The target is superoxide dismutase from Alphaproteobacteria: MKVFVIATRNPNKPAEDFAPLMDPEADYALKLYKDGFIREIYSRTDGKGALCVVESENESSALEKLSELPLAKAGLLSFEVYGTSAYRGMIRGI

The starting antibody Fv is: VH: QITLKESGPTLVKPTQTLTLTCTVSGFSLTDYSVHWIRQPPGKALEWLGVIYSGNIKVYNAAFMSRLTITKDNSKNQVVLTMNNMDPVDTATYYCARRSKDSISFAYWGQGTLVTVSS VL: DIQMTQSPSSLSASVGDRVTITCKASQDIDKNLAWYQQKPGKAPKLLIYDASKRATGVPDRFSGSGYGTDFTFTISSLQPEDIATYFCQQYFGKTRTFGQGTKLEIK

Modelled complex:
Amino acid sequence: MKVFVIATRNPNKPAEDFAPLMDPEADYALKLYKDGFIREIYSRTDGKGALCVVESENESSALEKLSELPLAKAGLLSFEVYGTSAYRGMIRGI
Amino acid sequence: QITLKESGPTLVKPTQTLTLTCTVSGFSLTDYSVHWIRQPPGKALEWLGVIYSGNIKVYNAAFMSRLTITKDNSKNQVVLTMNNMDPVDTATYYCARRSKDSISFAYWGQGTLVTVSS
Amino acid sequence: DIQMTQSPSSLSASVGDRVTITCKASQDIDKNLAWYQQKPGKAPKLLIYDASKRATGVPDRFSGSGYGTDFTFTISSLQPEDIATYFCQQYFGKTRTFGQGTKLEIK
Repeated sequence: MKVFVIATRNPNKPAEDFAPLMDPEADYALKLYKDGFIREIYSRTDGKGALCVVESENESSALEKLSELPLAKAGLLSFEVYGTSAYRGMIRGI
Repeated sequence: QITLKESGPTLVKPTQTLTLTCTVSGFSLTDYSVHWIRQPPGKALEWLGVIYSGNIKVYNAAFMSRLTITKDNSKNQVVLTMNNMDPVDTATYYCARRSKDSISFAYWGQGTLVTVSS
Repeated sequence: DIQMTQSPSSLSASVGDRVTITCKASQDIDKNLAWYQQKPGKAPKLLIYDASKRATGVPDRFSGSGYGTDFTFTISSLQPEDIATYFCQQYFGKTRTFGQGTKLEIK
């Protein structure tokens, strides 16, 4: 299943809480990309975090894996997740 | 050896706040989510919510207005807080963890019976 | 929320019988379904996950099948120690929902 993810940095935490974790975060996100979990990842233009697409069996499994991220472990990220299936309009004539 | 153990009061008065602690051993709360489930006597299991390794929380909508799950990774403790208890909340409360290979609940605490009465 | 409707609610069978329990989901949950056994006064024990996979150490007489909305749990040859209540559970979304349970008794 493709799960669409909006990651948002905790606005109530100071910048010094994020700074030491930014490089570990990038390293772990690259690992998750190489493992085939993260399929696409983008920085949000509002500066509040990232948007990504992940491959997972379900939304709960996606949240398990996303929770491994260093910023998430530190309570500095939150996630909105949207599980999807094949869009009927694209497959109805096959 | 992976273990979970629920502790807290066994008797609570209506309108009071319940606080239960799940103490874990054999794994780190930085690596695994912990779930809370309850079972009213003779009734079905009800999933209450989860706290993920990254402090992300998901609650059952039926309880989310009065339910809080928190944790202390250094103490190996996950805490359930439920406000405004009612006699219908009388149940055995469990904490549980997933298996290594799936998100189904392979490890359960023994449970603790909480009675809500005057 | 995804509702799980389990049937029958209770069942009485003899040792050696084939026992079948069903769960229906209110929507397509793919294979995101587990089966648990619960004996009186004890926590549930995971038997089957992903609809059809046996958990470690679970005897071969326990099996599961199904996909989408209709799921079946089978005990191929009932043993005396199988007296318990059996539950299905979905994990398709962000939440978990259990069936009402099936109380299994031996004649």

Every structure and binding outcome here is a prediction, with no experimental measurement behind it.

The first mutant combines heavy-chain T30Q and S53Y with light-chain N32T, numbered sequentially along each chain. The predicted verdict: strongly destabilizing for binding. Originally, the heavy-chain T30 backbone hydrogen-bonds to target K73, heavy-chain S53 grazes target S67, and light-chain N32 hydrogen-bonds to target N58. The mutant cannot be placed reliably, so the cause is unclear, and the starting design remains the current lead.

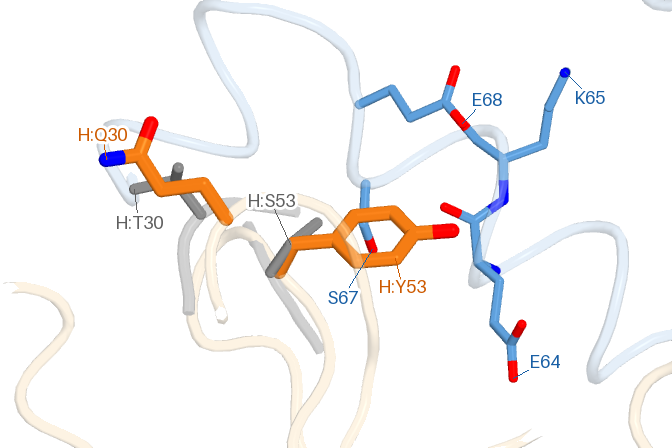
Heavy-chain S53Y and T30Q near target E64, K65, S67 and E68, with old side chains gray, new ones orange and target residues blue. Only one of the repeated predictions is pictured each time, with dashes for its possible hydrogen bonds; the text counts only contacts that most of the models share.

Light-chain F92N and R96Y compromise predicted affinity. They remove a ring resting on target M1 and an arginine at the edge of target S60. Losing that hydrophobic contact may matter, but no dependable pose confirms it.

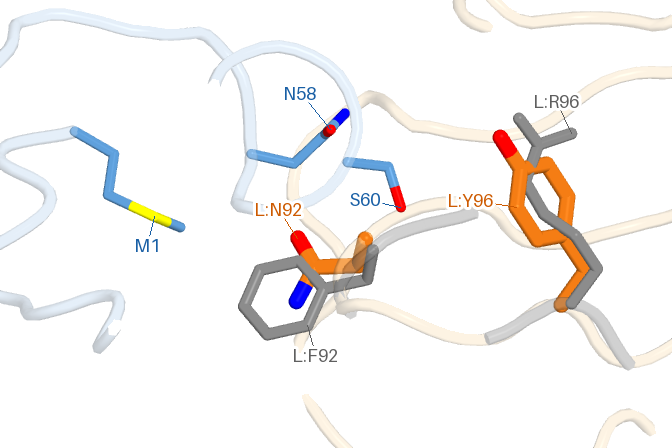
Light-chain F92N and R96Y near target M1, N58 and S60.

In terms of predicted binding, heavy-chain Y52N and R98K with light-chain N32T are a large step backward. In the current lead, heavy-chain Y52 lies against target L63, E64 and S67, while heavy-chain R98 forms a salt bridge with that glutamate. Lysine keeps the charge but lacks arginine's branched tip; its placement here is uncertain.

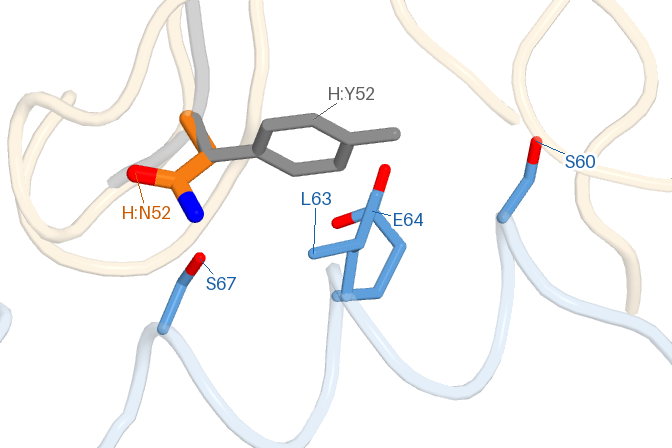
Heavy-chain Y52N, overlaid on the earlier pose, near target L63, E64 and S67.

Next come heavy-chain G54V and light-chain F92K and R96N, computed to be strongly destabilizing for binding. Heavy-chain G54 skirts target S67, A72 and K73, where valine might not fit. The ring against target M1 also goes, and without a trustworthy pose neither explanation can be checked.

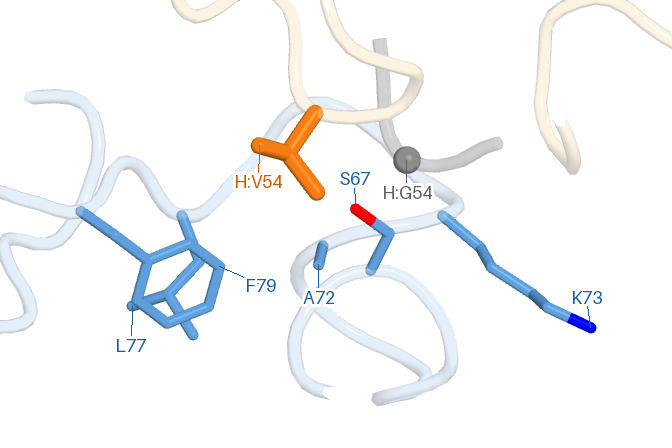
Heavy-chain G54V near target S67, A72 and K73.

Heavy-chain I103V and S104A with light-chain K94S reduce expected affinity. Heavy-chain V103 touches target S60 as well as S61, while position 104 makes no lasting contact either way. Light-chain S94 bonds to target E59 through its backbone but gives up lysine's packing against target E59, L63 and V81, a plausible cost. The heavy-chain T30 bond to target K73 also disappears.

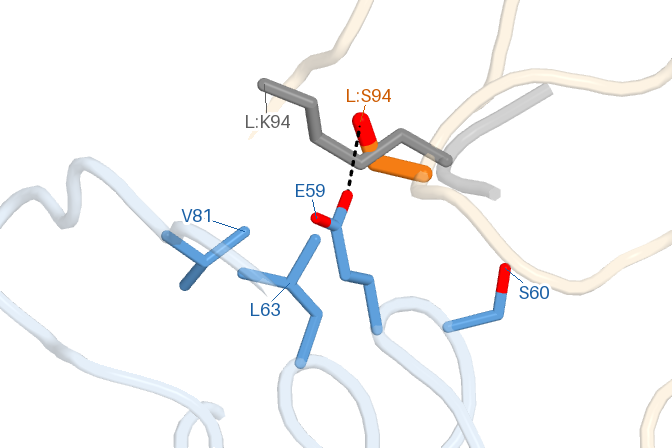
Light-chain K94S near target E59, L63 and V81.

For modelled binding, heavy-chain H35N, R98V and I103S are a major setback. The original residues respectively brush target E64, pair with its charge and lean on target S61. Valine cannot form that salt bridge, although the mutant's arrangement is unresolved.

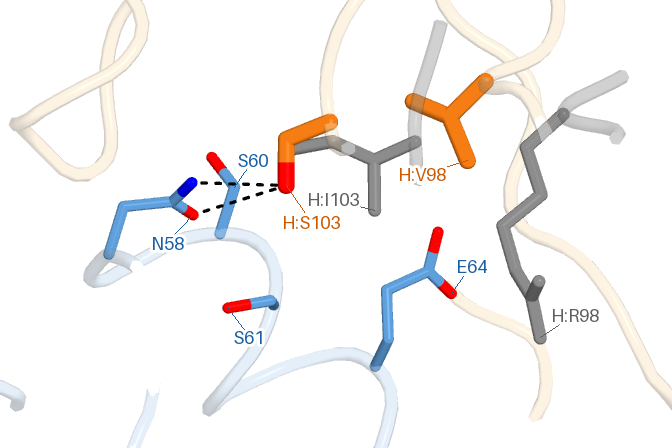
Heavy-chain I103S and R98V near target S60, S61 and E64.

Heavy-chain N55W paired with I103V is predicted to be strongly stabilizing for binding, and becomes the current lead. In CDR-H2, N55 only grazes target A72, whereas tryptophan hydrogen-bonds to the target K73 backbone and covers target G75. A glycine leaves its backbone accessible, which may suit a flat ring. Heavy-chain V103 again adds target S60, and heavy-chain I56 shifts from target S67 to L63. Neither edit is tested alone.

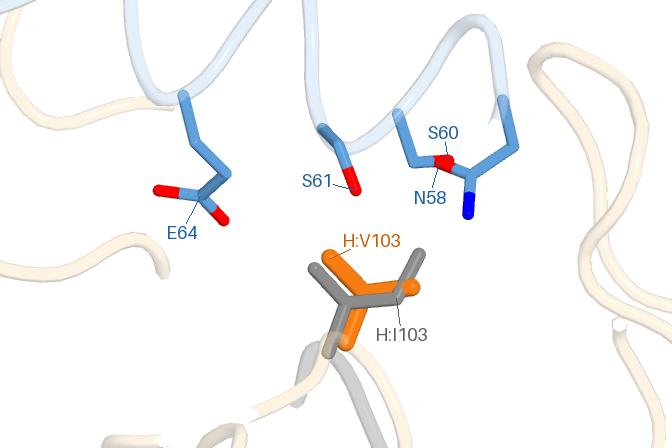
Heavy-chain I103V near target S60 and S61.

Light-chain F92N, G93S and K94S compromise computed affinity. These CDR-L3 positions lose packing on target M1, E59, L63 and V81, while light-chain 92 and 93 lose their backbone bonds. The salt bridge from heavy-chain D31 to target K73 also breaks. New hydrogen bonds from light-chain S94 to target E59 and light-chain R96 to target S60 apparently do not compensate.

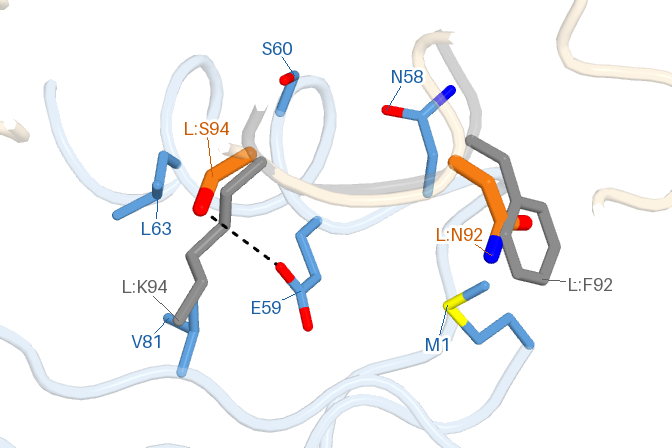
Light-chain K94S and F92N near target M1, E59, L63 and V81.

In terms of predicted binding, heavy-chain S99L with light-chain F92N and G93S is neither a gain nor a loss, and is not carried forward. Heavy-chain L99, like the serine, makes no stable target contact. Packing on target M1, E59 and V81 is lost, but the backbone bonds to target E59 and S60 survive. Comparison with the previous mutant suggests that light-chain K94 helps hold this loop in place.

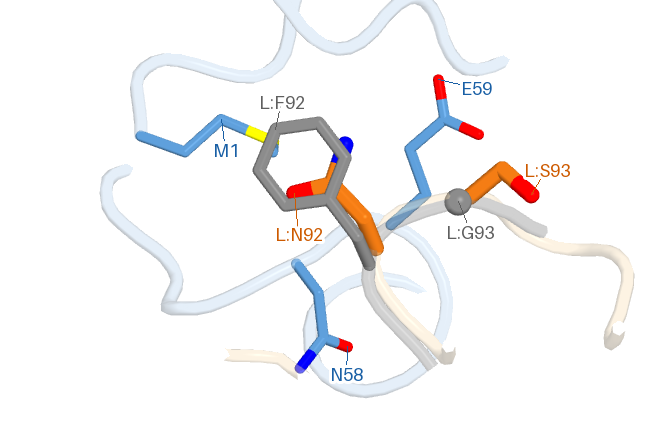
Light-chain F92N and G93S near target M1, N58 and E59.

The next mutant carries heavy-chain Y52T with light-chain F92Y and G93S. The predicted verdict: stabilizing for binding, making it the current lead. Heavy-chain T52 trades ring packing on target L63 and E64 for a hydrogen bond to target S67, a natural partner for a small hydroxyl side chain. Both light-chain positions keep their contacts, and light-chain R96 gains a hydrogen bond to target S60. The added polar contacts may explain the joint gain.

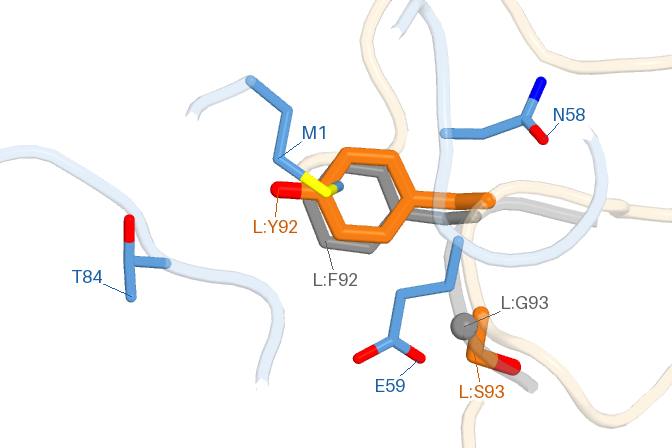
Light-chain F92Y and G93S near target M1, N58 and E59.

Heavy-chain S33F and R98S severely compromise predicted affinity. Phenylalanine spreads over target L63, E64 and S67 but forfeits serine's hydrogen bond to that glutamate, while heavy-chain S98 offers a hydrogen bond in place of the salt bridge. Heavy-chain T30, T52 and G54 lose their bonds too. Extra packing seems a poor exchange for this polar network.

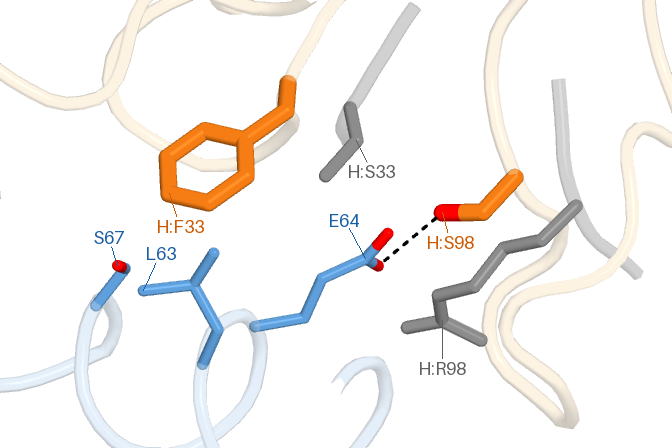
Heavy-chain S33F and R98S near target L63, E64 and S67.

For expected binding, heavy-chain R98N with light-chain K31F falls far behind the current lead. Asparagine hydrogen-bonds to target E64 without balancing its charge, and phenylalanine abandons the salt bridge to target E57 without finding a steady partner. Both edits strip positive charge from an acidic surface, which probably explains the drop.

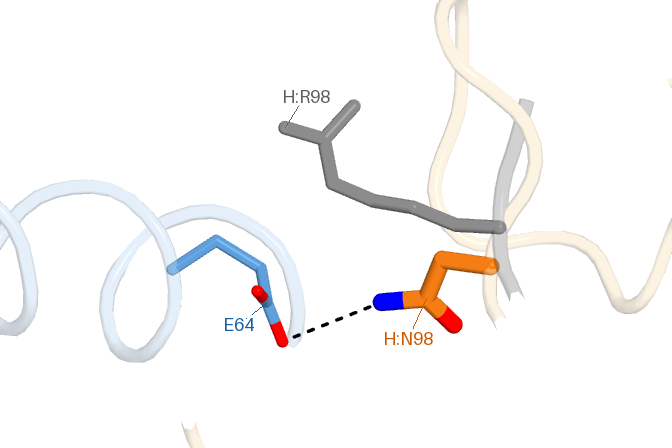
Heavy-chain R98N near target E64.

Light-chain K94S with R96F is modelled as strongly destabilizing for binding. In the current lead, the lysine's backbone bonds to target E59 and the arginine bonds to target S60. A phenyl ring cannot replace the latter bond, but no reliable structure shows what follows.

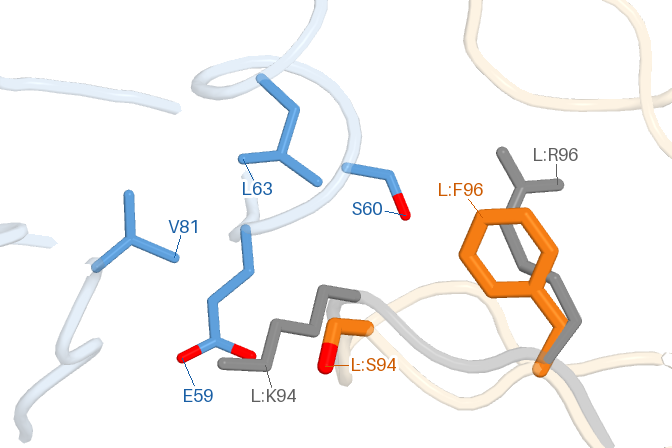
Light-chain K94S and R96F, overlaid on the earlier pose, near target E59 and S60.

Heavy-chain S53D and G54H with light-chain Y91H sharply lower predicted affinity. The original serine and tyrosine hardly meet the target, but the glycine's backbone bonds to target S67. As with valine earlier, no convincing pose emerges, hinting that this position needs glycine's small size or flexibility.

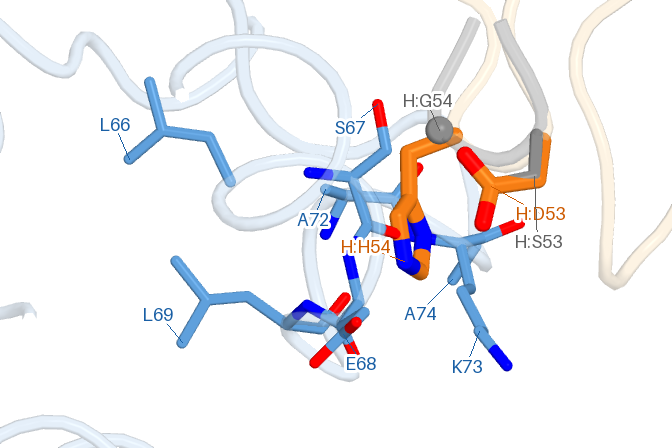
Heavy-chain G54H and S53D, overlaid on the earlier pose, near target S67, A72 and K73.

In terms of computed binding, heavy-chain S33R with light-chain K94Y is a large step backward. Bulky groups replace residues that hydrogen-bond to target E64 and E59, respectively. Crowding at heavy-chain 33 would fit the phenylalanine result too, though this mutant's pose is too uncertain to tell.

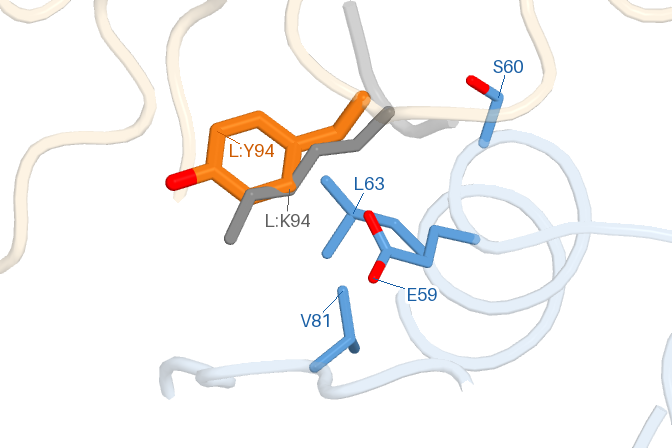
Light-chain K94Y near target E59, L63 and V81.

Heavy-chain W55Y with light-chain Y92R and K94S is predicted to be destabilizing for binding. Heavy-chain Y55 rests on target K73 and G75 but lacks tryptophan's hydrogen bond. Light-chain R92 adds bonds to target T84 and S85, and light-chain S94 to target E59. Those gains may be outweighed elsewhere, as heavy-chain D31 releases target K73, heavy-chain V103 leaves target S61, and light-chain S93 loses its bond to target S60.

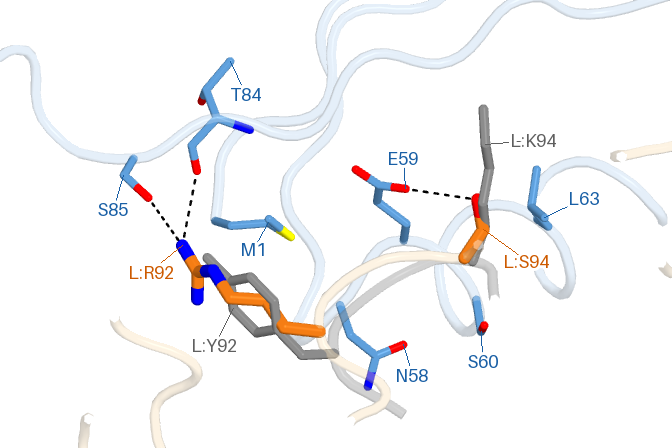
Light-chain Y92R and K94S near target M1, E59, T84 and S85.

Heavy-chain V103L and light-chain Y92F compromise modelled affinity. Leucine reaches further, to target E64, and phenylalanine adds target N58. However, heavy-chain R98 stops packing on target E64, and light-chain N32 loses its packing on target N58 and its bond to the target E57 backbone. The new contacts may simply displace more useful ones.

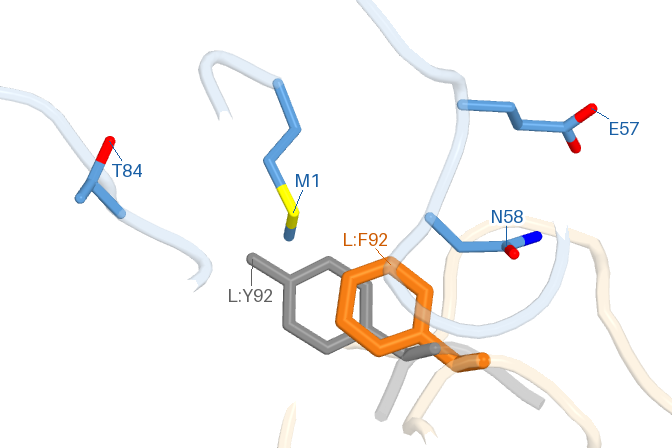
Light-chain Y92F near target M1, E57 and N58.

The best design overall carries heavy-chain Y52T, N55W and I103V with light-chain F92Y and G93S. Its interface is confidently modelled, and it is predicted to bind far better than the start: VH: QITLKESGPTLVKPTQTLTLTCTVSGFSLTDYSVHWIRQPPGKALEWLGVITSGWIKVYNAAFMSRLTITKDNSKNQVVLTMNNMDPVDTATYYCARRSKDSVSFAYWGQGTLVTVSS VL: DIQMTQSPSSLSASVGDRVTITCKASQDIDKNLAWYQQKPGKAPKLLIYDASKRATGVPDRFSGSGYGTDFTFTISSLQPEDIATYFCQQYYSKTRTFGQGTKLEIK

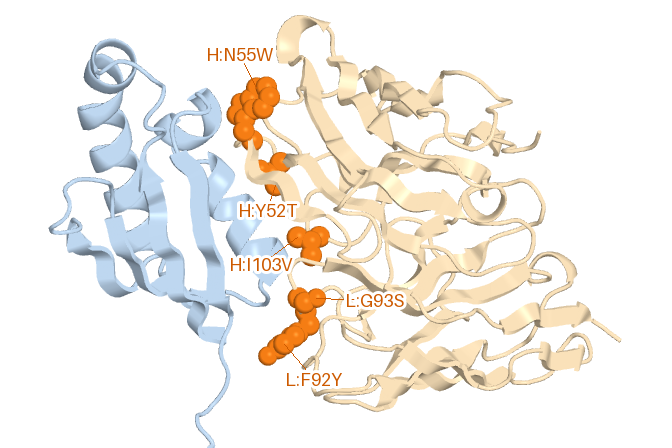
The final complex, with the target pale blue, the binder pale orange and side chains that differ from the start as orange spheres.

Against this target, the predictions favor positive charge facing the glutamates: heavy-chain R98 at target E64 and light-chain K31 at target E57. Along the helix bearing target S60 to S67, they favor small polar residues at heavy-chain 33 and 52, glycine at 54, and compact hydrophobic side chains at 56 and 103. Around target K73 and G75, they favor heavy-chain W55, which supplies both a broad ring and a hydrogen bond, with acidic heavy-chain D31 pairing with the lysine.

On the light chain, the preferred pattern is N32 against target N58, tyrosine at 92 against target M1, and backbone bonds from positions 92 to 94 to target E59 and S60, with light-chain K94 and R96 retained. The predictions argue against replacing heavy-chain R98, enlarging heavy-chain 33 or 54, shortening light-chain K94, or gaining packing at the expense of established polar contacts. Because every mutant combines edits, each of these preferences remains an inference.